Client: The target is a plasmid stabilization protein from Sphingomonas: MKLVWTGRARTDLDRVWLFLAERDIALADGVTREIQLRCDRLVEFPRIAPTVTRDIRQWSMPNIGYVVTYTIDGDQIRIRRVHHAQEDRERA

The starting minibinder is: QIIFDRSFSLEVNGRKYFIRLSLYDEDGEYIYRVAQLVKDGKTKYEFIFDFSSSLSAETVLKKAIEKAEKKLKNQ

A model of the two together, with the target as the first chain:
């Protein structure tokens, strides 16, 4: 399996960094690195997170408060979005 | 894929910059990205720019700061 970050997911990750950097660059680096490290584990366990609709899977990271949305497309694991847990897209 | 990243802060023309430089692989094409939070007093600006990997990281950083400064001067 090959891990691929979409353009939107890369931008989401940059936005996470920018949000935290004013407070503490080391915190911003730590949070974004943790998200990346967790995503790297998907190569070993592609189906660890449940699907939420069609082929879209959401993997929650409650210790840092972020959620990653991804799909499995053939031999690729595609990271599509990174969101803070309070940013419910359905406006819960 | 995200290959590496690094981050730092600096001051340009009285503005504080918080910068994340990353290199990523898009299907064999390497691209630099510069994400910038710029503080000018209490006002904050955010910029994200992509650059060809044919440029050096130093040139990419210089160009990213120049682009942000140009946009801020036109405010």

Consultant: Every structure and binding effect discussed here is computed, not measured.

Client: Does the binder lose affinity with S7K, R33Y and L37R?

Consultant: Yes, predicted affinity drops sharply. In the binder's strands, S7 originally hydrogen-bonds to target D29, R33 pairs with target D14, and L37 rests against target E22. The variant cannot be placed reliably, and no single edit can be blamed. The starting design remains the current lead.

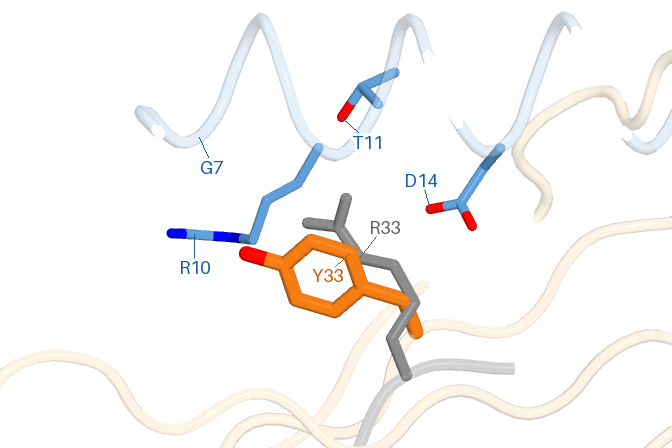
Binder R33Y is overlaid on the earlier pose near target R10, T11 and D14, with the old side chain gray, the new one orange and the target blue. In every panel, a dashed line is a polar contact in that particular model; some don't hold up in repeat predictions, and the text doesn't count them.

Client: Is R20W with Y24Q better, worse or the same for binding?

Consultant: Far worse, as modelled, with no dependable binding geometry. Both positions sit on the binder's second strand, where R20 forms a salt bridge to target D14 and lies against target W17, while Y24 leans on target R10. Losing the charge, the tyrosine ring or both could explain it.

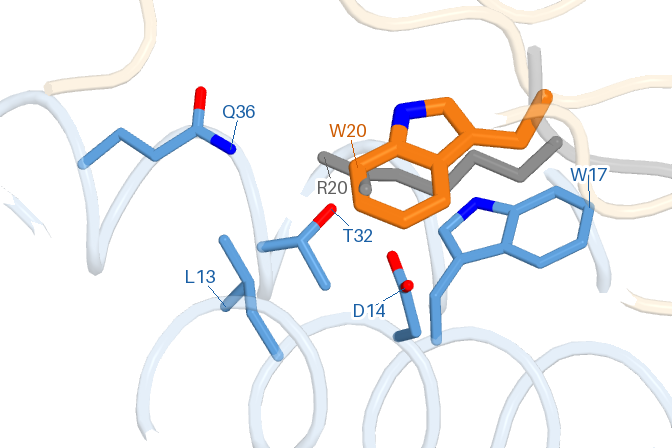
Binder R20W is shown with target D14, W17 and Q36.

Client: Would L37R with K39Y make a stronger or weaker candidate?

Consultant: Much weaker, the prediction suggests. Binder L37 and K39, on the third strand, both meet target E22, the lysine through a salt bridge. Arginine could in principle replace that charge, but no trustworthy arrangement emerges.

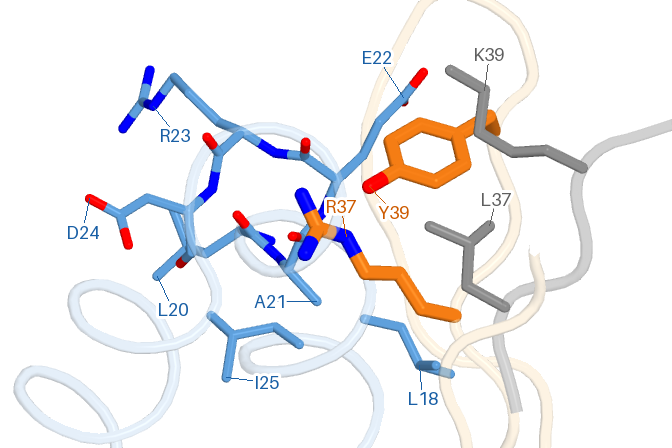
Binder L37R and K39Y are overlaid on the earlier pose around target E22.

Client: Is the D5R, I19L and I48L variant a poorer binder than the current lead?

Consultant: Yes, it is predicted to be far poorer. Binder D5 and I19 only graze the target, while I48, on the fourth strand, sits against target L18. The variant's placement is uncertain, and these modest contacts do not explain so large a loss.

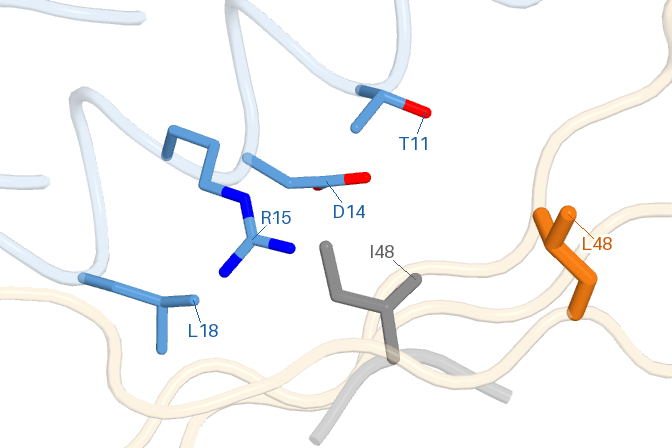
Binder I48L is overlaid on the earlier pose near target R15 and L18.

Client: Give me a call on I2N, F18K and R33S: keep, cut or indifferent?

Consultant: Cut; computed binding worsens greatly, with no settled docking. Binder I2 covers target W5, and binder F18 covers target W17, A21 and I25. Polar replacements probably suit those greasy surfaces badly, and serine cannot reproduce binder R33's salt bridge to target D14.

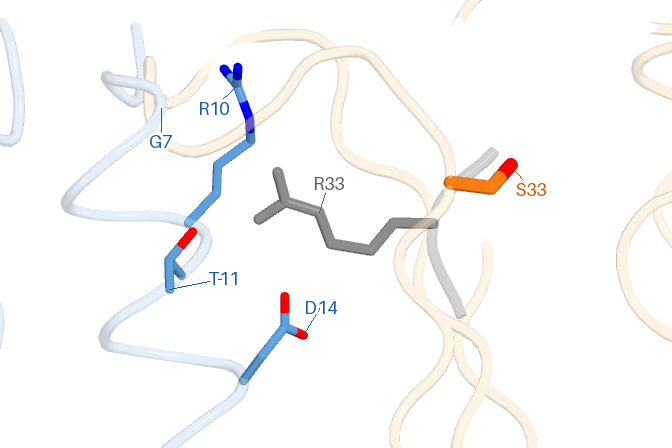
Binder R33S is overlaid on the earlier pose near target T11 and D14.

Client: How does the D5I, G28D and A35V variant stack up against the current lead?

Consultant: Ahead of it in predicted binding, so all three edits carry forward. On the third strand, binder V35 keeps alanine's contacts with target D14 and L18 and also reaches W17, which binder S7 and F18 stop touching. Binder I5 and loop residue D28 make no lasting contact. Elsewhere, binder F4 meets target D29 and binder Y24 hydrogen-bonds to target D14. The gain cannot be assigned to one edit.

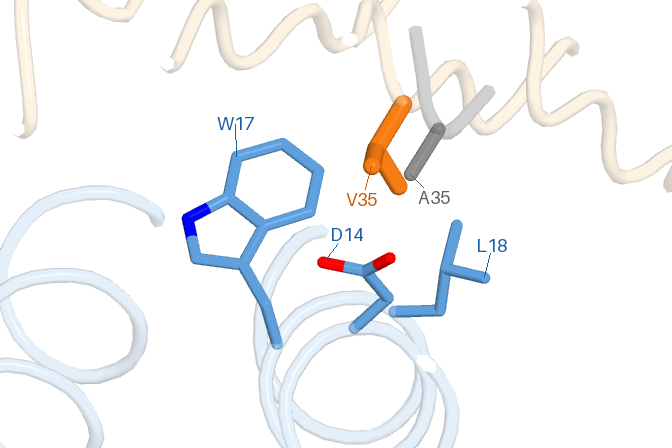
Binder A35V is shown with target D14, W17 and L18.

Client: Does that design lose affinity with V35A and A57I?

Consultant: No, it gains predicted affinity and becomes the current lead. Restoring alanine gives up this position's contact with target W17, but binder S7 and F18 regain theirs, and binder R20 hydrogen-bonds to target T32. The smaller residue may leave its neighbours room. Binder I57, in the helix, makes no steady target contact, though an indirect contribution is possible.

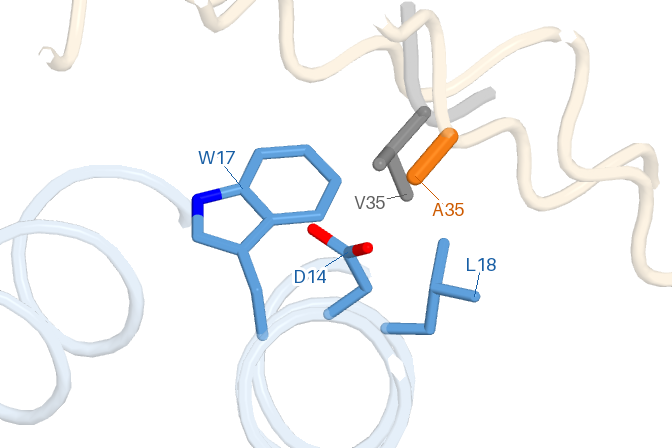
Binder V35A is shown with target D14, W17 and L18.

Client: Is R20A with Y30G better, worse or the same?

Consultant: Far worse in the prediction, with no reliable placement. Alanine cannot supply binder R20's links to target D14, W17 and T32. Binder Y30 has no regular target contact, but glycine there could loosen the third strand, so either edit may matter.

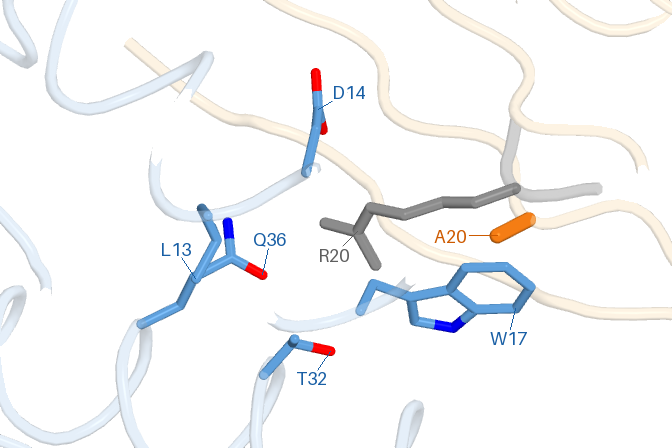
Binder R20A is shown with target D14, W17 and T32.

Client: Would R20K with I57V be stronger or weaker?

Consultant: Neither; modelled binding seems equivalent, and the current lead stays. Binder K20 keeps the salt bridge to target D14 and the contact with W17, losing the hydrogen bond to T32. Binder V57 stays off the interface. I infer that a positive charge on a long side chain matters more than that hydrogen bond.

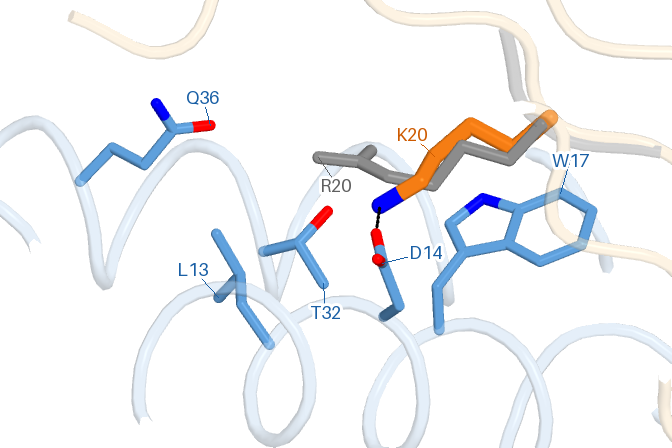
Binder R20K is shown with target D14, W17 and T32.

Client: Is the F18Y, R20L and I48Q variant a poorer binder?

Consultant: Yes, it is expected to be poorer. Binder Y18 covers the same patch as phenylalanine, and Q48, like the isoleucine in the current lead, only brushes the target. Binder L20 still meets target W17 but loses D14 and T32. That missing salt bridge is a plausible cause, though this trial does not isolate it.

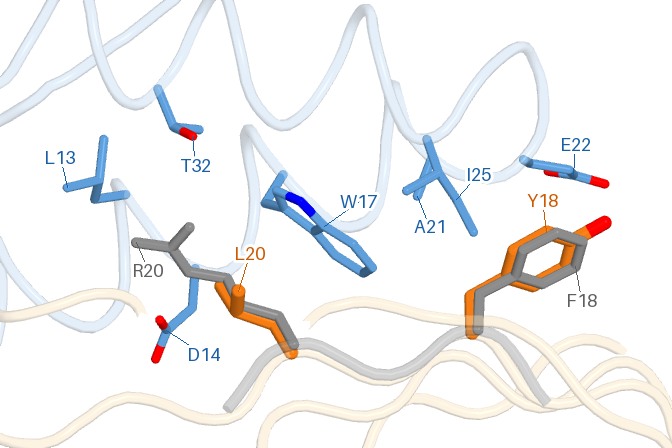
Binder F18Y and R20L are shown with target D14, W17, A21 and I25.

Client: Keep, cut or indifferent on R20L with L37I?

Consultant: Cut; predicted binding falls steeply, leaving no convincing complex. Leucine again removes the charge facing target D14. Binder L37I moves a branch point beside target E22 and might add to the damage, but the contacts cannot say why this loss exceeds the previous one.

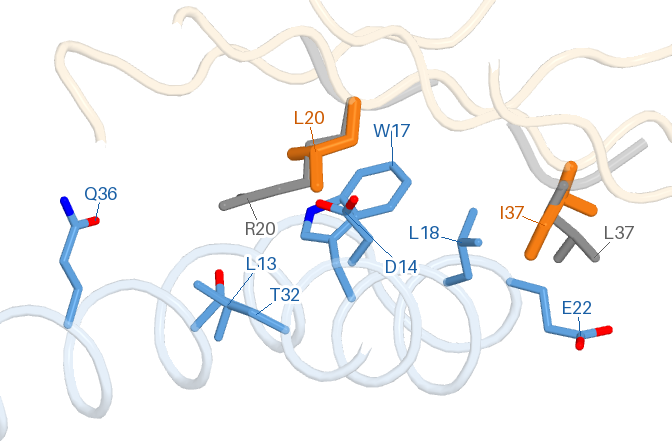
Binder R20L and L37I are shown with target D14, W17 and E22.

Client: How do S7P, R20Y and Y24V together stack up?

Consultant: Far behind in computed binding, with the docking unresolved. Proline removes the hydroxyl that bonds to target D29 and may distort the binder's first strand. Tyrosine cannot form a salt bridge to target D14, and valine offers target R10 less surface. Any of these could contribute.

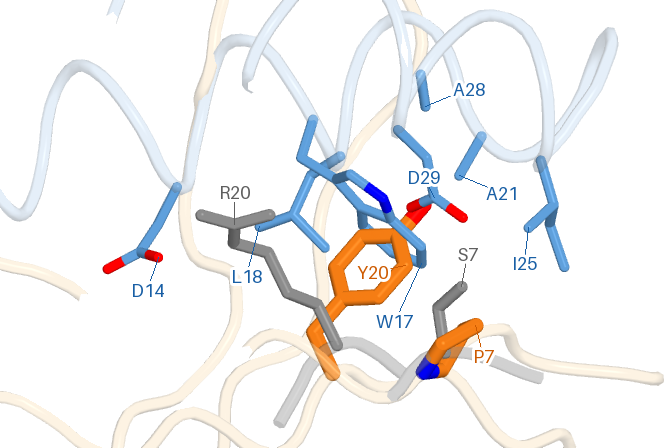
Binder R20Y and S7P are overlaid on the earlier pose near target D14, W17 and D29.

Client: Does F4K with F18Y lose affinity?

Consultant: No, predicted affinity is preserved, and the current lead stands. On the first strand, binder K4 replaces phenylalanine's contact with target D29 by a salt bridge. Binder Y18 still covers target W17, A21, E22 and I25, although binder L37 slips off E22. Either ring appears acceptable at position 18.

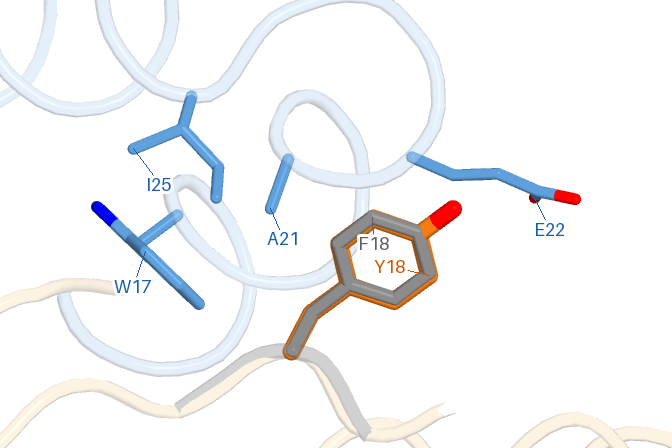
Binder F18Y is shown with target W17, A21, E22 and I25.

Client: Is S7Q with E26D better, worse or the same?

Consultant: Much worse, as computed. Binder Q7 touches target D29 but loses serine's hydrogen bond to it and the contact with target W17. On the second strand, binder D26 retains glutamate's salt bridge to target R10. This hints that position 7 needs a small residue, though shortening the acid may also cost something.

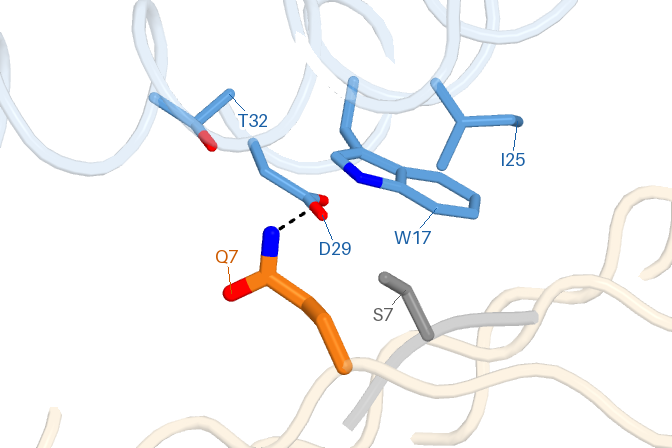
Binder S7Q is shown with target W17 and D29.

Client: Would F18L with A35V be stronger or weaker?

Consultant: Weaker, by prediction. Binder L18 keeps only target A21 from the patch the ring covers. Binder V35 reaches target W17, and binder S7 again loses touch with it; binder K39 also loses its salt bridge to target E22. Valine appears in an earlier improvement, so the lost ring is the likelier cause, without being isolated.

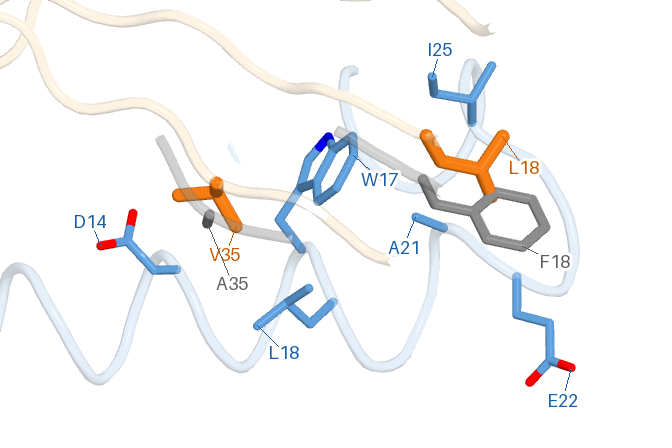
Binder F18L and A35V are shown with target W17, L18, A21 and I25.

Client: Is the S7E, E26D and Q36M variant a poorer binder?

Consultant: Yes, far poorer in the model, and the binder shifts position. Binder E7 gains a salt bridge to target R33 but puts a negative charge beside target D29, serine's former partner. Binder D26 leaves target R10 for V4 and W5, while binder M36, like the glutamine before it, only skims target L18. Repulsion may drive the shift, but both this trial and the S7Q trial include E26D, so its share is unknown.

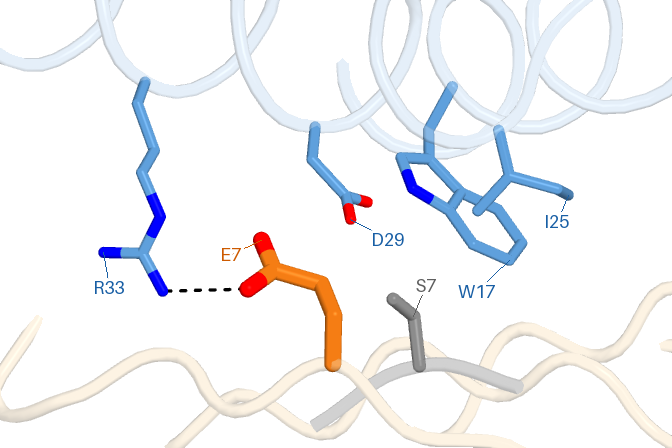
Binder S7E is shown with target W17, D29 and R33.

Client: Which design is best overall?

Consultant: The one from the V35A and A57I trial: QIIFIRSFSLEVNGRKYFIRLSLYDEDDEYIYRVAQLVKDGKTKYEFIFDFSSSLSIETVLKKAIEKAEKKLKNQ

It carries D5I, G28D and A57I and is predicted to bind far better than the starting design. None of those side chains holds a steady target contact, so direct contacts do not explain their benefit.

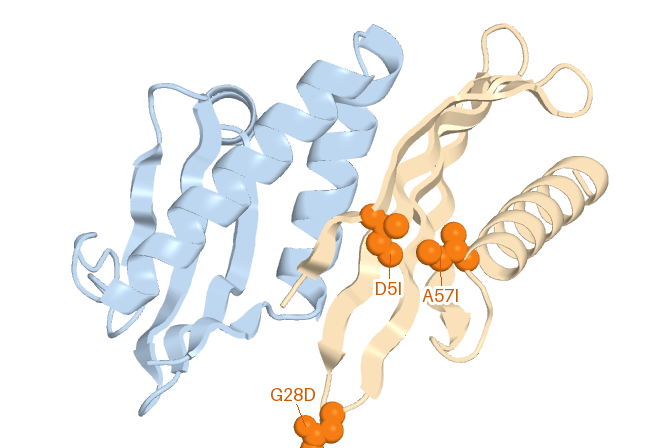
The final complex shows the target in pale blue and the binder in pale orange, with side chains changed from the start as orange spheres.

Client: What does this target want from a binder?

Consultant: The predictions favor a sheet laid across the target's helices, with packing around W17 and complementary charges nearby. On the binder, that means arginine or lysine at 20 for target D14 and W17, and phenylalanine or tyrosine at 18 for target W17, A21 and I25. They also favor a small serine at 7 for target D29 and, tentatively, alanine at 35.

With less separable evidence, they favor keeping binder I2 on target W5, binder Y24 and E26 at target R10, binder R33 at target D14, and binder L37 and K39 at target E22. They argue against an uncharged residue at binder position 20, losing the ring at 18, and long side chains or proline at 7.